A nanobody interface with an Apiospora WSC domain-containing protein

The target, from a WSC domain-containing protein of Apiospora, had the sequence: MKSFAAIVLLGACAVAQAETYVGCFSTAVSSHSATSQFMSYGFCESECKKQCGAVAMAISGNLCHCGKLPAQSDLVDDAKCNQPCPGFDTQNCGGDNTFSVFTI

The starting nanobody had the sequence: QVQLVETGGGLVQPGGSLRLSCTASGFTFSDFPMNWVRQAPGKGLEWLSGILGRTGITFYADSVKGRFTISRDNAKNTLYLQMNSLQPDDTAVYFCAKEGEGGYFGGDVDGNDIWGQGTQVTVSS

The site comprised a target loop from Pro86 to Gln91, the loop residues Phe38 and Ser40, and a helix bearing Gly42, Phe43 and Ser46. The binder's CDR1 and CDR2 lay mainly against the first loop, while CDR3 also reached the helix. Residues are numbered sequentially along each chain. All structures were modelled and all effects on binding were predicted from them, not measured.

The first design, G56R/G103N, replaced two binder glycines: Gly56 in CDR2, which grazed target Asp89, and Gly103 in CDR3, which made a backbone hydrogen bond to target Ser40. The pair was expected to hurt binding, and the starting sequence remained the current lead. No reliable pose emerged, and neither replacement could be blamed separately.

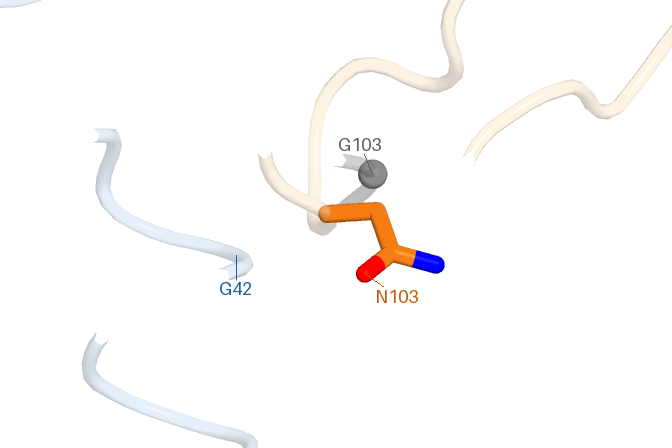
G103N is overlaid on the earlier pose near target Gly42, with the old residue gray, the new one orange and the target blue. In every panel, a dashed line is a polar contact in that particular model; a bond that most other predictions lack is treated as absent in the text.

P33V/G103R changed the same Gly103 together with Pro33 in CDR1, which rested against target Phe88. This design was also expected to hurt. It could not be placed confidently on the target, so no contacts were available to explain the loss.

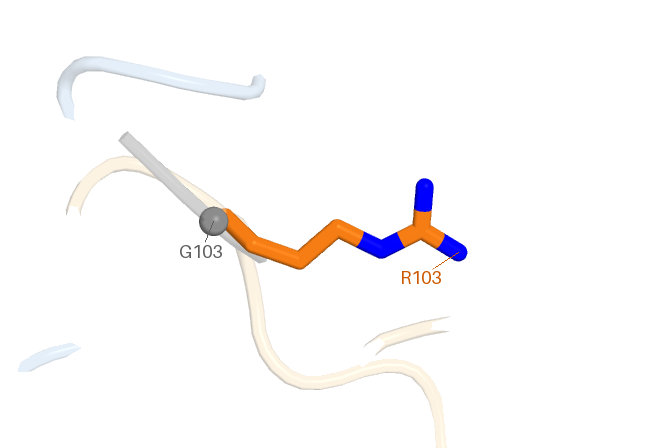
G103R is shown with no target residue near enough to be drawn.

P33A altered only the proline beside target Phe88. The replacement was predicted to weaken binding, and its pose was uncertain. Alanine may have lacked the fit of the proline ring or the restraint it places on the backbone.

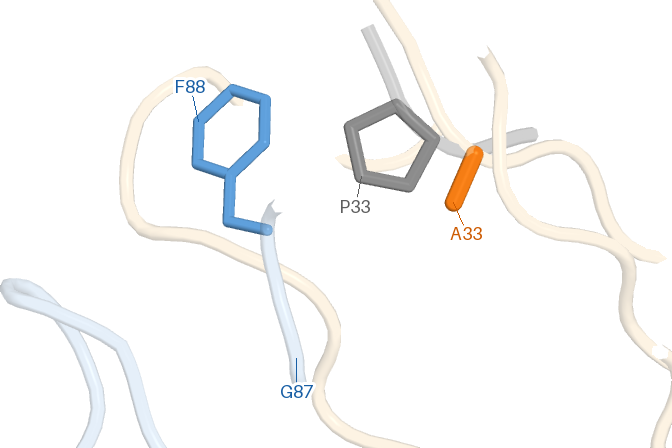
P33A is shown with target Gly87 and Phe88.

In CDR2, F59D put aspartate in place of a phenylalanine lying against target Phe38. It was expected to help, and this design became the current lead. Asp59 still met Phe38. Elsewhere, binder Asp31 settled against target Thr90, while binder Glu99 lost its packing with Phe88 and Gly103 its bond to Ser40. These mixed changes offered no clear reason for the gain.

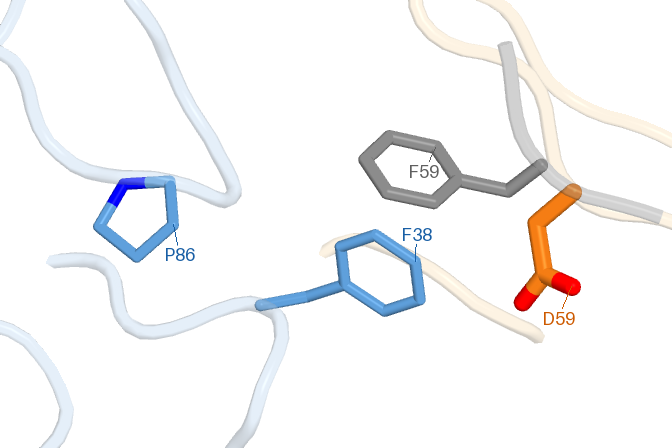
F59D is shown with target Phe38 and Pro86.

G53E/G56A gave side chains to two CDR2 glycines, of which Gly53 brushed target Asp89 and Gly56 now made no consistent contact. The combination was expected to hurt greatly, and no dependable pose was found. The loop may have needed the small size or backbone freedom of glycine at one or both positions.

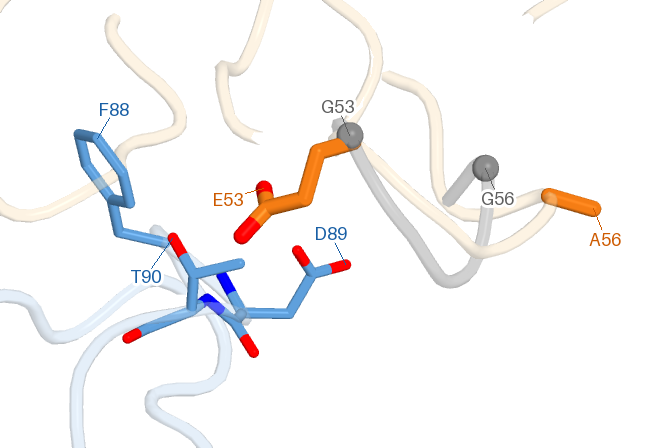
G53E/G56A is overlaid on the earlier pose with target Phe88, Asp89 and Thr90.

P33V, now made alone, again removed the binder ring that met target Phe88. Binding was expected to suffer, and the placement was unresolved. Valine is nonpolar and similar in size to proline, so hydrophobic bulk alone seemed insufficient.

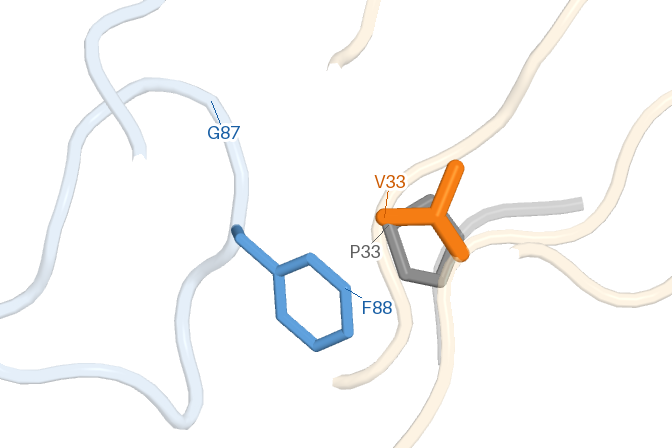
P33V is shown with target Gly87 and Phe88.

L52Y exchanged the CDR2 leucine that lay against target Gly87 and Asp89 for tyrosine. A large loss of binding was predicted. No trustworthy pose resulted, but a rigid aromatic ring may have been too bulky so close to the target loop.

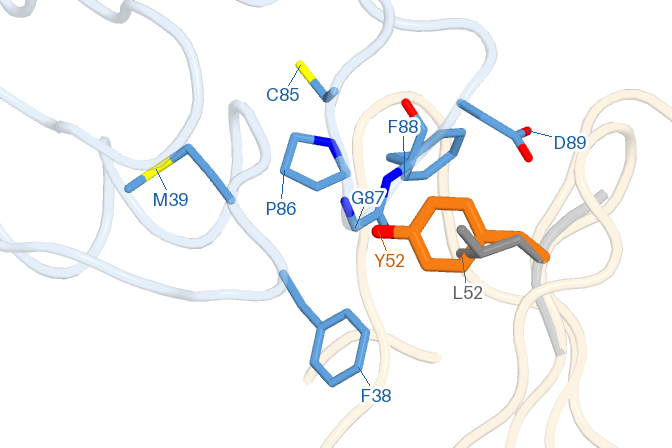
L52Y is overlaid on the earlier pose with target Phe38, Met39 and Cys85 through Asp89.

D31N/L52F paired phenylalanine at that position with a replacement of binder Asp31, which touched target Thr90 and made a backbone hydrogen bond to it. This too was expected to hurt greatly, and its contacts could not be assigned. Crowding at position 52 would fit both aromatic variants, although D31N may have contributed.

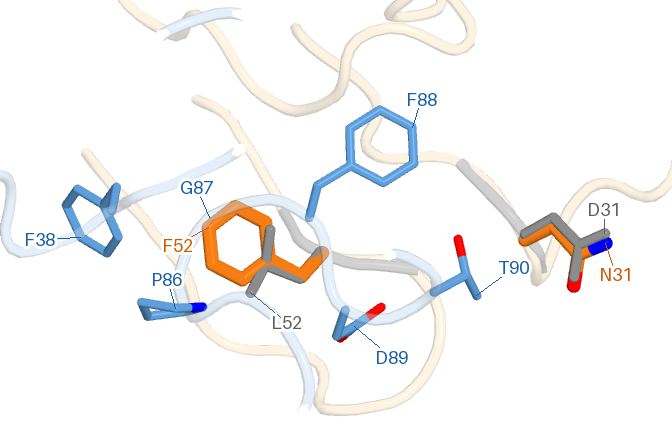
D31N/L52F is overlaid on the earlier pose with target Phe38 and Pro86 through Thr90.

In CDR3, E99M replaced a glutamate that only skimmed target Phe88. The change was expected to help, and it joined F59D in the current lead. Met99 packed against Phe88, probably because a flexible, nonpolar side chain suited the aromatic ring better than a carboxylate, which is costly to remove from water.

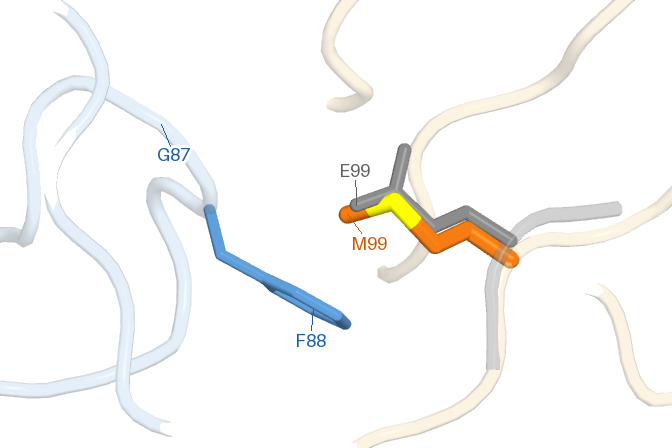
E99M is shown with target Gly87 and Phe88.

P33S introduced serine where the binder's proline met target Phe88. It was expected to hurt severely and gave no credible pose. A small polar residue presumably supplied neither the shape nor the rigidity of the ring.

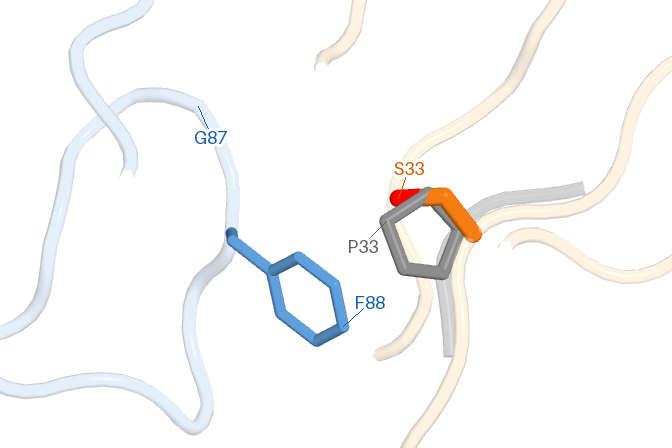
P33S is shown with target Gly87 and Phe88.

E101D shortened a CDR3 glutamate that formed both backbone and side-chain hydrogen bonds to target Gln91. Predicted binding was essentially unchanged, and the current lead was kept. Asp101 retained only the backbone bond, suggesting that the side-chain bond added little.

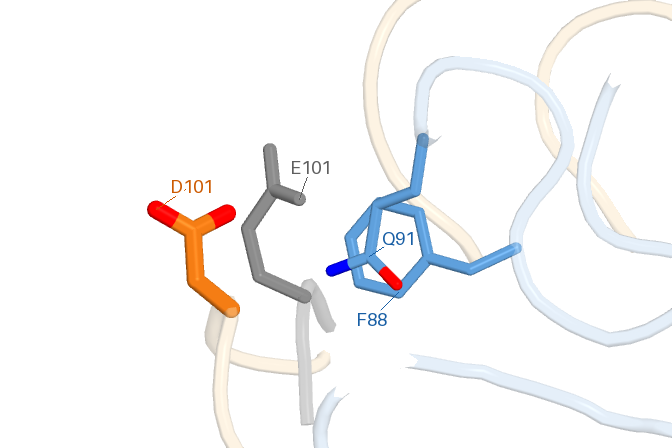
E101D is shown with target Phe88 and Gln91.

F32Y/Y104G changed two binder aromatics: Phe32 in CDR1, which contacted target Phe88, and Tyr104 in CDR3, which covered Gly42, Phe43 and Ser46 of the target helix. Together the replacements were expected to hurt. Tyr32 still met Phe88, but Gly104 merely grazed target Ser40, and binder Glu101 lost its side-chain bond to Gln91. Uncovering the helix was the likelier cause, though this design did not isolate it.

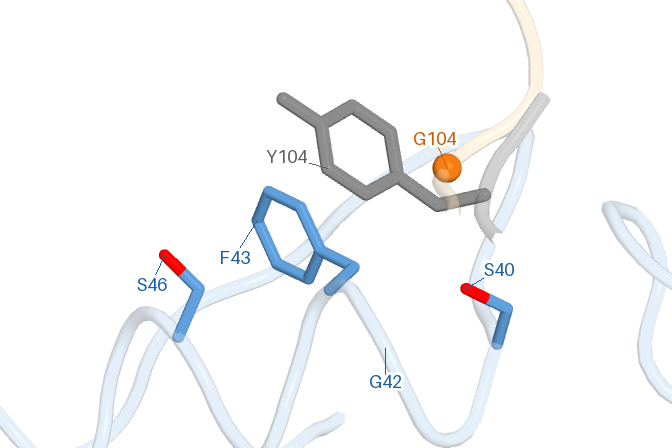
Y104G is shown with target Ser40, Gly42, Phe43 and Ser46.

P33A was then repeated beside target Phe88, in the lead carrying F59D/E99M. Here it was expected to hurt greatly. The pose was again uncertain, and the result agreed with a need for proline's particular geometry.

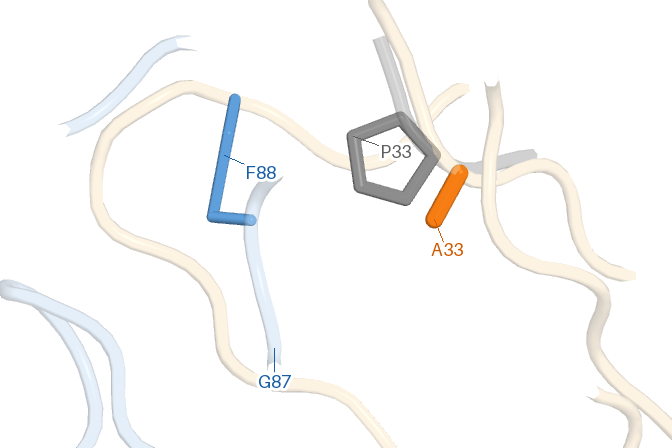
P33A is shown beside target Gly87 and Phe88.

D59F/G102R restored phenylalanine at the binder position facing target Phe38 and replaced Gly102 in CDR3, which lightly touched target Gly42. Expected to help, this design became the current lead, with Met99 retained. Phe59 lay against Phe38, while Arg102 reached target Ala18 and formed a salt bridge with target Glu45, despite the like charge of target Lys49 nearby. Binder Tyr104 gained a hydrogen bond to Ser46, and Glu101 lost its side-chain bond to Gln91. The arginine was a plausible source of the gain, since aspartate had earlier been preferred at position 59, but it was not tested alone.

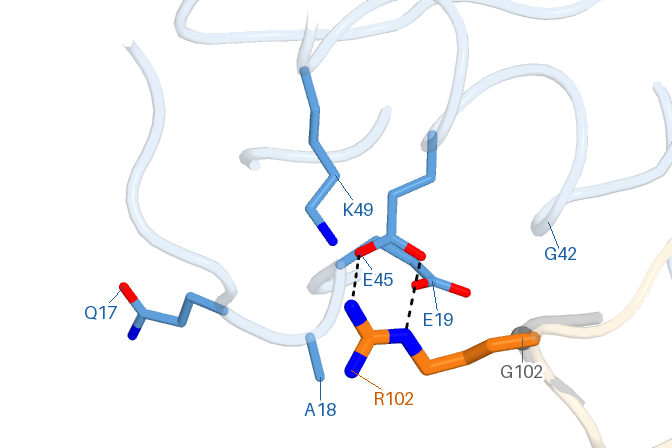
G102R is shown with target Gln17, Ala18, Glu19, Gly42, Glu45 and Lys49.

F32Y on its own added a hydroxyl to the CDR1 ring adjoining target Phe88. It was expected neither to help nor to hurt and was not carried forward. Tyr32 preserved the contact, which supported the inference that Y104G had caused the loss in the earlier pair.

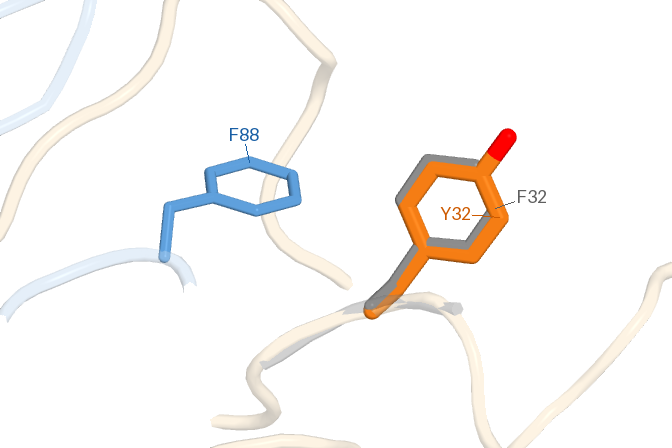
F32Y is shown with target Phe88.

G53H replaced a CDR2 glycine that by now made a backbone hydrogen bond to target Asp89. The replacement was expected to hurt greatly. His53 nevertheless packed against target Phe88 and Thr90 and hydrogen-bonded to Asp89 and Thr90, and its CDR2 neighbours gained contacts too. In CDR1, however, Asp31 lost its bond to Thr90 and Phe32 its contact with Phe88. The histidine may have made room for itself by displacing CDR1, at a cost its new contacts did not repay.

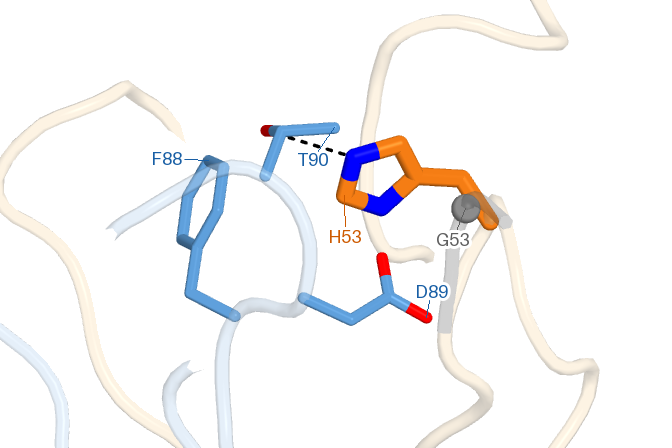
G53H is shown with target Phe88, Asp89 and Thr90.

The best design overall differed from the start by E99M/G102R, position 59 having returned to phenylalanine. It was predicted to bind far better than the start, with moderate confidence in the modelled interface. Its sequence was: QVQLVETGGGLVQPGGSLRLSCTASGFTFSDFPMNWVRQAPGKGLEWLSGILGRTGITFYADSVKGRFTISRDNAKNTLYLQMNSLQPDDTAVYFCAKMGERGYFGGDVDGNDIWGQGTQVTVSS

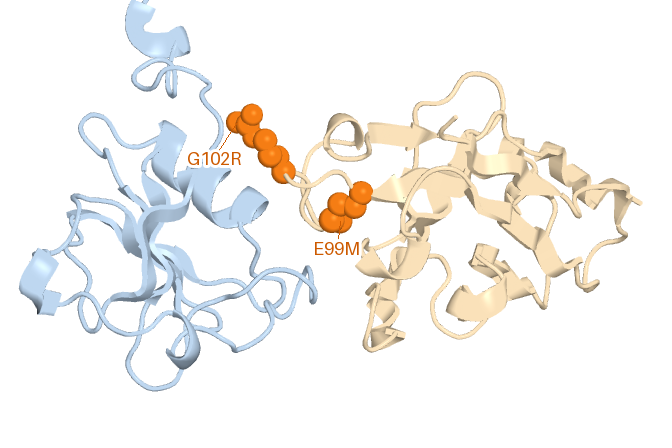
The whole final complex is shown with the target pale blue, the binder pale orange and the side chains from E99M/G102R as orange spheres.

Taken together, the predictions favored a binder that surrounded target Phe88 with nonpolar surface: proline at position 33, methionine at 99 and either phenylalanine or tyrosine at 32. They favored a close fit along target Asp89 to Gln91, with Leu52 alongside the loop and backbone hydrogen bonds from binder positions 31, 53, 54, 55 and 101, the last accepting glutamate or aspartate. Target Phe38 was met by binder Phe105, which was never varied, and by position 59, where both aspartate and phenylalanine appeared in leads. At the target helix, the evidence from paired replacements favored keeping binder Tyr104 and placing arginine at 102, within reach of target Glu45. The predictions argued against replacing binder Pro33, putting an aromatic ring at 52, adding bulk at 53 or stripping the side chain from 104. Replacements of binder Gly56 and Gly103 occurred only in unfavorable pairs, so their individual costs remained unknown.